# Mutating a minibinder against ATP synthase subunit F

The target is ATP synthase subunit F from the Cyanobacteriota/Melainabacteria group.

Target sequence: MSKKIAFLGPKEIAEPLAASGIDIFPCDSVSHTCEKLEVLLGKREHGIIFITERLAAEMPEMIKEAEKKEINVVLLPDHRGSIGLFKELAEGLIT

Starting binder: MSILIIIIAVFIVVILIAAEKGLVPKEQANKAYNFLLRLLKERKSIKAIEEIKKRLEKLKKKYPKYAEKIDEILEDLDDLIEEIENE

The two are predicted to dock like this:
Amino acid sequence: MSKKIAFLGPKEIAEPLAASGIDIFPCDSVSHTCEKLEVLLGKREHGIIFITERLAAEMPEMIKEAEKKEINVVLLPDHRGSIGLFKELAEGLIT
Amino acid sequence: MSILIIIIAVFIVVILIAAEKGLVPKEQANKAYNFLLRLLKERKSIKAIEEIKKRLEKLKKKYPKYAEKIDEILEDLDDLIEEIENE
Repeated sequence: MSKKIAFLGPKEIAEPLAASGIDIFPCDSVSHTCEKLEVLLGKREHGIIFITERLAAEMPEMIKEAEKKEINVVLLPDHRGSIGLFKELAEGLIT
Repeated sequence: MSILIIIIAVFIVVILIAAEKGLVPKEQANKAYNFLLRLLKERKSIKAIEEIKKRLEKLKKKYPKYAEKIDEILEDLDDLIEEIENE
């Protein structure tokens, strides 16, 4: 029932968050991200996985697999001006 | 507003709503939330915090079910602004 929170994304974003209690996986390439995500999906210890949008776009099948396992994948902006993306993410979780 | 600040704002909202829905442990969510508030304070950008507050007010009107939780976040953001101003 109680599941952890993970973040996969660029090192510049990941490093400031390291002491947050979120499991932080700095990932700067699609292949490295896929490796980490595959491990996380296999363990199933996380209920929410945050992934930056650009990385997630390169692995749609793994995102789909996470959804089949009822793991909430939340896409984060790689770009400024994403208050609209913030609203979209909140709506997905609320529903 | 820097991309890190935007991501912090998204984390705050998603983590607290997920804790309210029982999707993650409240203790872990609260720890992450407090750390994220501290990161916002360290950036010392009252303008960025005010923009986050503005978007939260809109979210509160759209989802009244979470209004109480959102009001708690807004109060904490007001406290952050006061702390920055008193430094």

Every structure and every effect on binding here is computed rather than measured.

## 1. Position 24

What happens if we mutate the binder's valine 24 to phenylalanine? Predicted affinity is lower. Val24 sits in a loop against the target's Ile5 and Ile48, whereas the phenylalanine cannot be placed reliably. Both are hydrophobic, so the ring may simply be too bulky. The starting design remains our baseline.

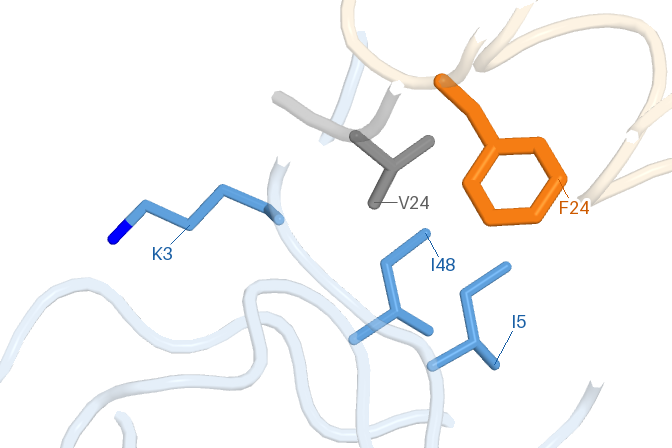
Valine 24 to phenylalanine, with the old side chain gray, the new one orange, and the target's Lys3, Ile5 and Ile48 blue. Dashes in these pictures mark polar contacts in a single prediction; the text goes by what most predictions agree on, which may be fewer bonds.

## 2. Position 35

How does phenylalanine 35 to tyrosine fare in the binder's second helix? Predicted binding is about the same. Either ring rests on the target's Leu17, Ala19 and Ser20, and tyrosine adds a hydrogen bond to its Pro16 backbone. That bond may only repay the cost of taking the hydroxyl out of water. Phe35 stays.

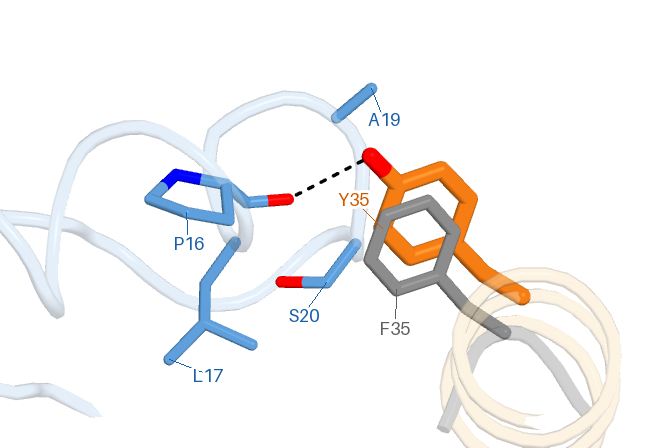
Phenylalanine 35 to tyrosine, beside the target's Pro16, Leu17, Ala19 and Ser20.

## 3. Position 18

What about alanine 18 to isoleucine, in the first helix? This mutation is expected to hurt. Alanine only grazes the target's Ile48 and Leu93, and isoleucine's position is uncertain. Light contact need not mean room for a branched side chain. We keep Ala18.

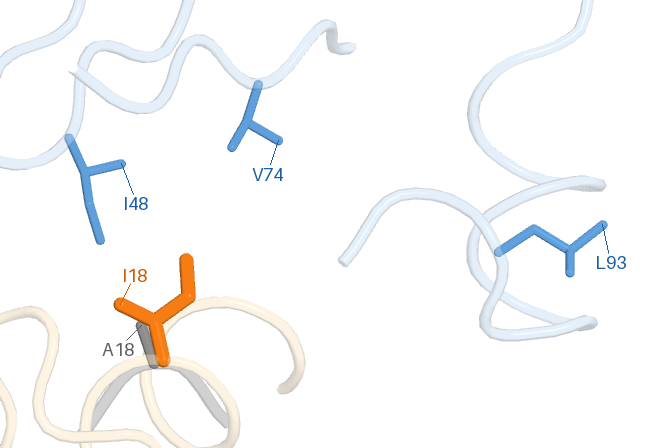
Alanine 18 to isoleucine, near the target's Ile48, Val74 and Leu93.

## 4. Position 24

Back in the loop, how does valine 24 to leucine compare? The variant is predicted to bind worse. Valine's fit against the target's Ile5 and Ile48 gives way to no dependable arrangement, suggesting that even one extra carbon, or different branching, is awkward here. The baseline holds.

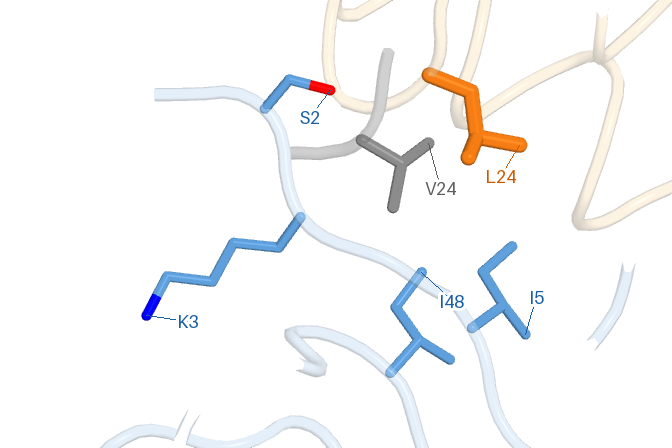
Valine 24 to leucine, with the target's Ser2, Lys3, Ile5 and Ile48.

## 5. Position 14

What would you expect from valine 14 to isoleucine? Predicted affinity drops. From the first helix, Val14 nestles among the target's Phe50, Val74 and Leu93, while isoleucine has no clear placement. This hydrophobic patch may already be filled, and Val14 stays.

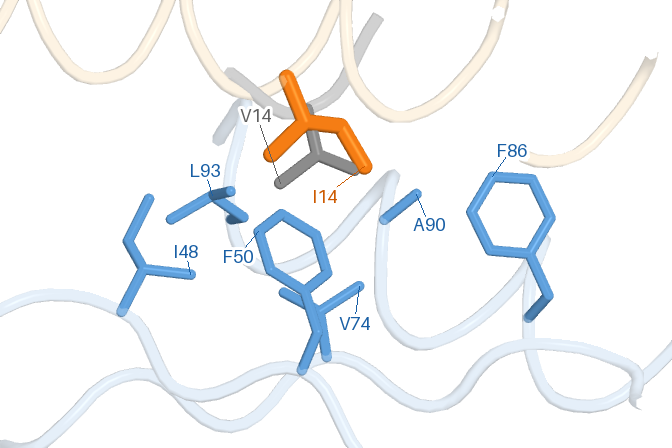
Valine 14 to isoleucine, among target residues including Phe50, Val74 and Leu93.

## 6. Position 25

What does proline 25 to aspartate do? It is expected to help. This loop proline rests against the target's Ser2. Aspartate keeps that contact, hydrogen-bonds to the serine, and forms a backbone-to-backbone hydrogen bond with the target's Lys3. Unlike proline, it offers a polar side chain and a backbone NH, which plausibly suit this end of the target chain. The neighbouring binder Val24 also gains contact with target Gly47. This variant becomes the baseline.

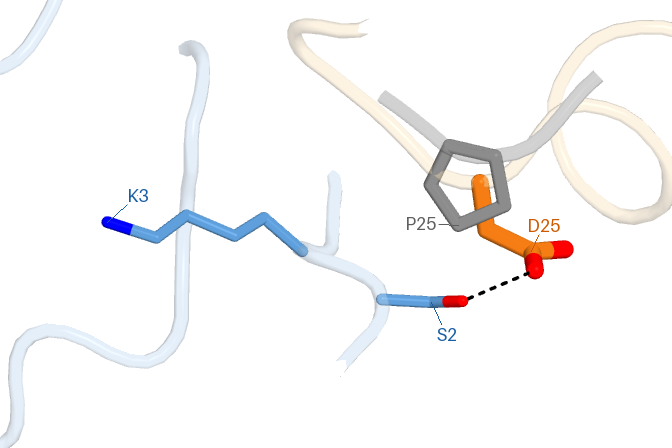
Proline 25 to aspartate, beside the target's Ser2 and Lys3.

## 7. Position 43

Does arginine 43 to phenylalanine matter? Predicted affinity hardly moves. Although an aromatic ring replaces a charge in the second helix, neither side chain makes lasting contact with the target. Arg43 is retained.

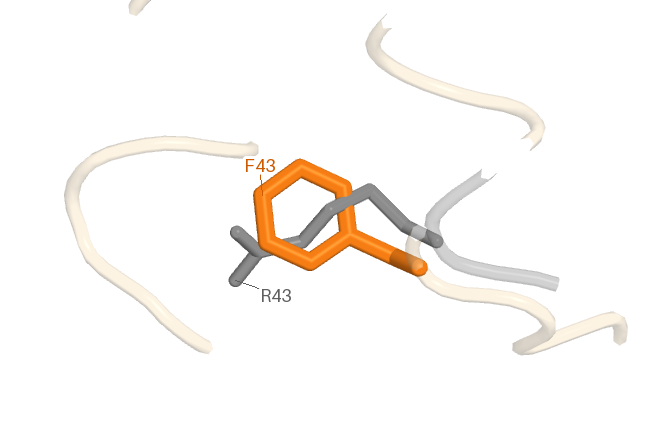
Arginine 43 to phenylalanine, with no target residue close enough to draw.

## 8. Position 74

And leucine 74 to isoleucine, in the fourth helix? It is expected to make little difference. Neither isomer engages the target consistently, and the baseline is unchanged.

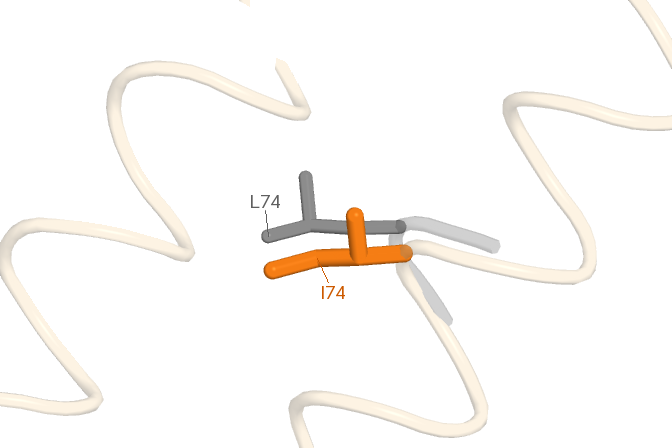
Leucine 74 to isoleucine, with no target residue within drawing range.

## 9. Positions 24 and 63

What if we pair valine 24 to alanine with tyrosine 63 to aspartate? The variant is predicted to bind about as well as the baseline. Ala24 keeps the target's Ile5 but loses its Gly47 and Ile48. In another binder loop, Asp63 keeps the target's Ile94 but loses its Ala90. Meanwhile, binder Val14 picks up target Ile48 and Ala90, and binder Arg55 forms a salt bridge with target Glu88. These gains may offset the losses, though the mutations' separate effects are unknown. Neither is kept.

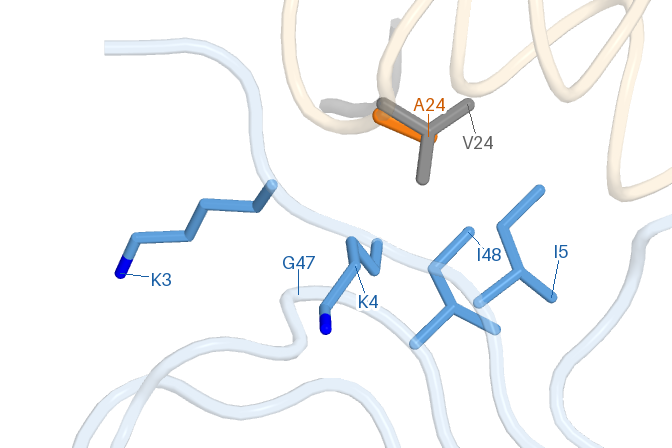
Valine 24 to alanine, near target residues including Ile5, Gly47 and Ile48.

## 10. Positions 23 and 24

How about leucine 23 to tyrosine together with valine 24 to methionine? Predicted affinity is far lower. Leu23 brushes the target's Lys3, Gly47, Asn72 and Leu93, while Val24 lies against its Ile5, Gly47 and Ile48. Neither replacement can be positioned with confidence. Crowding in the loop would fit the earlier variants at position 24, but we cannot blame either mutation alone. Both are dropped.

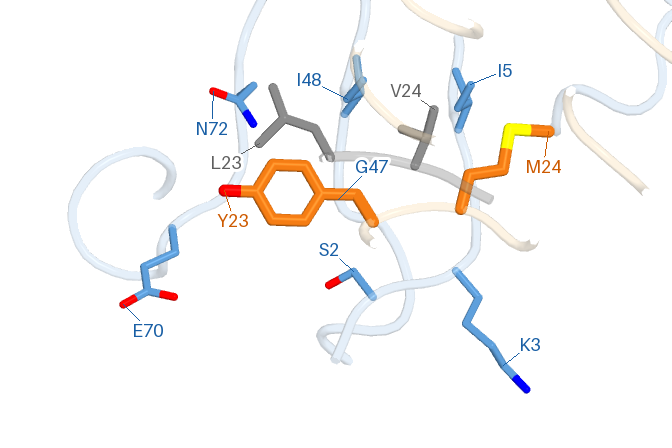
Leucine 23 to tyrosine and valine 24 to methionine, with target residues including Lys3, Ile5, Ile48 and Asn72.

## 11. Positions 39 and 63

What follows from leucine 39 to valine plus tyrosine 63 to valine? Predicted binding is essentially unchanged. In the second helix, Leu39 skims the target's Pro16 and Leu17, and valine skims only the proline. Binder Val63 still reaches target Ile94 but not Ala90, while binder Tyr66 loses its hold on that isoleucine. The lost contacts seem to contribute little. The baseline stands.

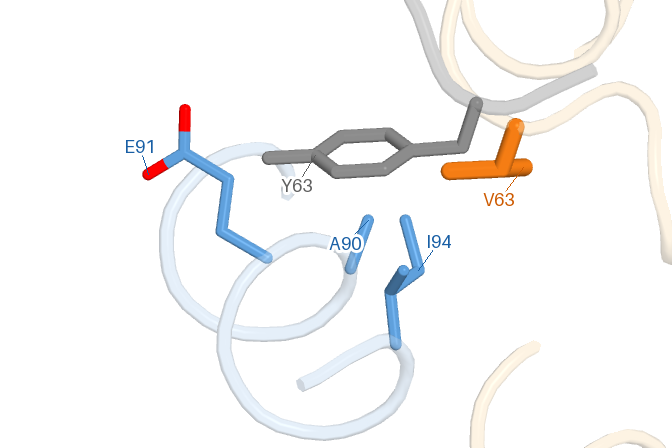
Tyrosine 63 to valine, beside the target's Ala90, Glu91 and Ile94.

## 12. Positions 2 and 32

Where do serine 2 to glutamate and alanine 32 to serine take us? Together they are expected to help. The binder's position 2, in a loop, has no persistent target contact before or after. In the second helix, Ala32 leans on the target's Ile22, whereas serine hydrogen-bonds to the backbone of target Ser20. Binder Phe35 also loses contact with target Leu17. A small hydroxyl meeting the backbone of a target loop is a plausible explanation, but neither mutation is tested alone. Both enter the baseline.

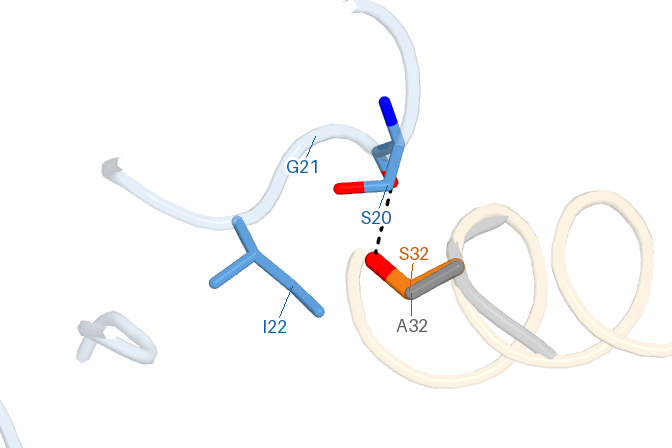
Alanine 32 to serine, with the target's Ser20, Gly21 and Ile22.

## 13. Position 11

What is the effect of phenylalanine 11 to methionine, in the first helix? Predicted affinity is higher. The ring contacts the target's Phe7, Leu17, Ile22, Phe50 and Leu76, of which methionine keeps only Leu17, Phe50 and Leu76. The contacts alone do not explain the gain, though a flexible hydrophobic chain may settle here with less strain than a rigid ring. Met11 is carried forward.

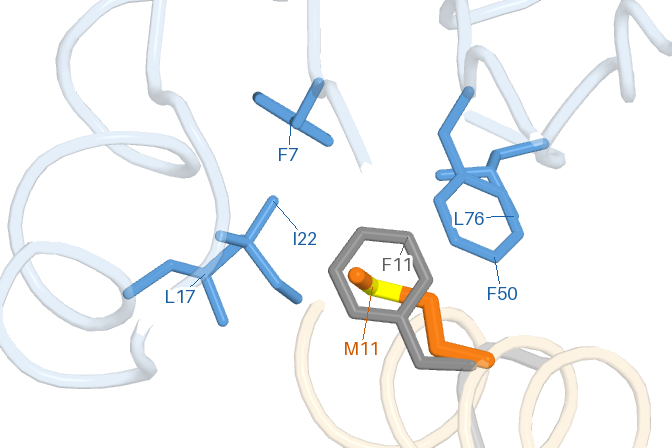
Phenylalanine 11 to methionine, among the target's Phe7, Leu17, Ile22, Phe50 and Leu76.

## 14. Positions 13 and 29

How do valine 13 to phenylalanine and alanine 29 to leucine fare together? This variant is predicted to bind worse. In the first helix, position 13 trades the target's Leu89 for its Ala90. In the second, Ala29 lightly touches target Ile5, while leucine finds no regular partner. Elsewhere, binder Ile17 loses target Ile94, binder Val24 loses target Gly47, and binder Asp25 loses its hydrogen bond to target Ser2. These scattered losses suggest a shift in how the binder sits. Neither mutation is kept.

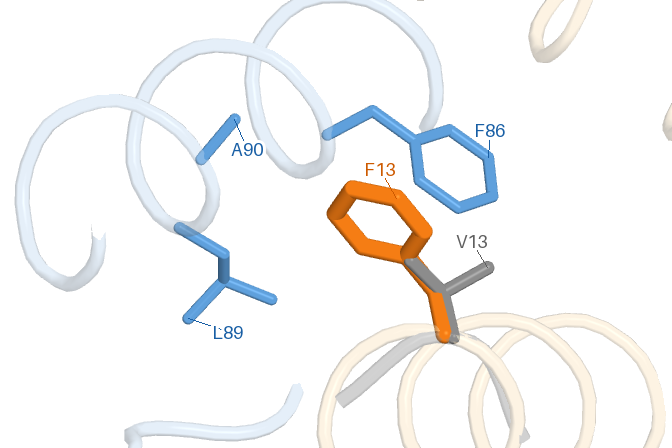
Valine 13 to phenylalanine, near the target's Phe86, Leu89 and Ala90.

## 15. Positions 9 and 13

What about alanine 9 to leucine with valine 13 to alanine, both in the first helix? The pair is expected to hurt. Position 9 loses its faint contact with the target's Phe86, and position 13 switches from target Leu89 to that phenylalanine. Binder Ile17 again loses target Ile94. Valine may suit position 13 better than a larger or smaller residue, but each variant there includes another mutation. The baseline stays.

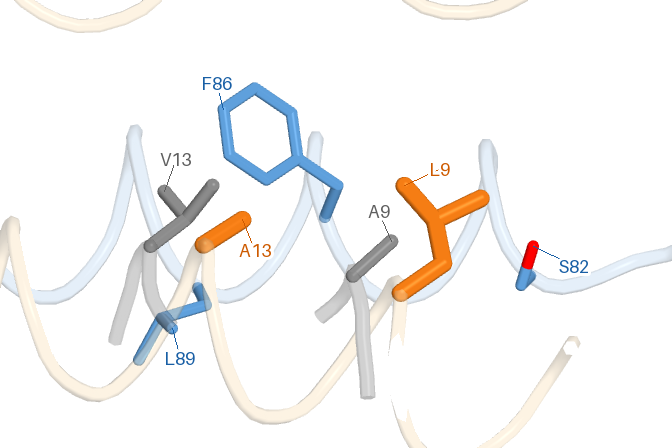
Valine 13 to alanine and alanine 9 to leucine, with the target's Ser82, Phe86 and Leu89.

## 16. Position 24

What happens with valine 24 to aspartate? The variant is predicted to bind far worse. Valine's contacts with the target's Ile5, Gly47 and Ile48 disappear, leaving only a glancing touch on its Lys3. Binder Ile17 also loses target Ile94. Aspartate is close to valine in size, so the likely problem is a charge facing hydrophobic side chains. Val24 stays.

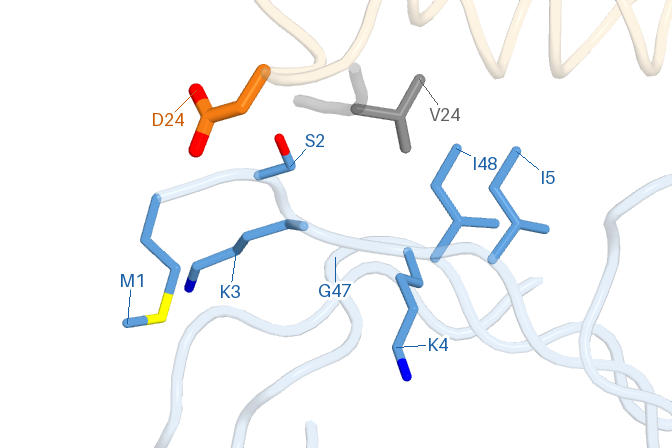
Valine 24 to aspartate, near target residues including Lys3, Ile5, Gly47 and Ile48.

## What the predictions favor

The best design carries serine 2 to glutamate, phenylalanine 11 to methionine, proline 25 to aspartate and alanine 32 to serine. Its predicted affinity is far higher than the starting binder's.

Final binder: MEILIIIIAVMIVVILIAAEKGLVDKEQANKSYNFLLRLLKERKSIKAIEEIKKRLEKLKKKYPKYAEKIDEILEDLDDLIEEIENE

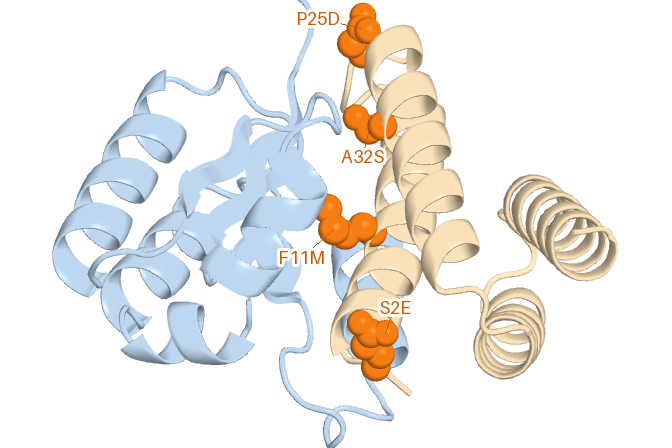
The final complex, with the target pale blue, the binder pale orange, and side chains that differ from the start as orange spheres.

So what does this target want? The predictions favor a hydrophobic first helix, with the binder's Ile7, Val10, Met11, Val14 and Ile15 covering a surface that includes the target's Phe50 and Leu76. They prefer flexible methionine at binder position 11, compact valine at 14 and small alanine at 18. Binder Val13 and Ile17 meet the target helix bearing Leu89 and Ile94, contacts that seem worth preserving.

In the binder's following loop, they favor a small hydrophobic residue at 24 and a hydrogen-bonding aspartate at 25. Serine at 32, bonded to the target's backbone, is favored too, though it is tested only alongside glutamate at 2. The mutations tried at 35, 39, 43, 63 and 74, some only in pairs, leave predicted binding about where it is. Above all, the predictions argue against extra bulk at 14, 18 and 24, and against a negative charge at 24.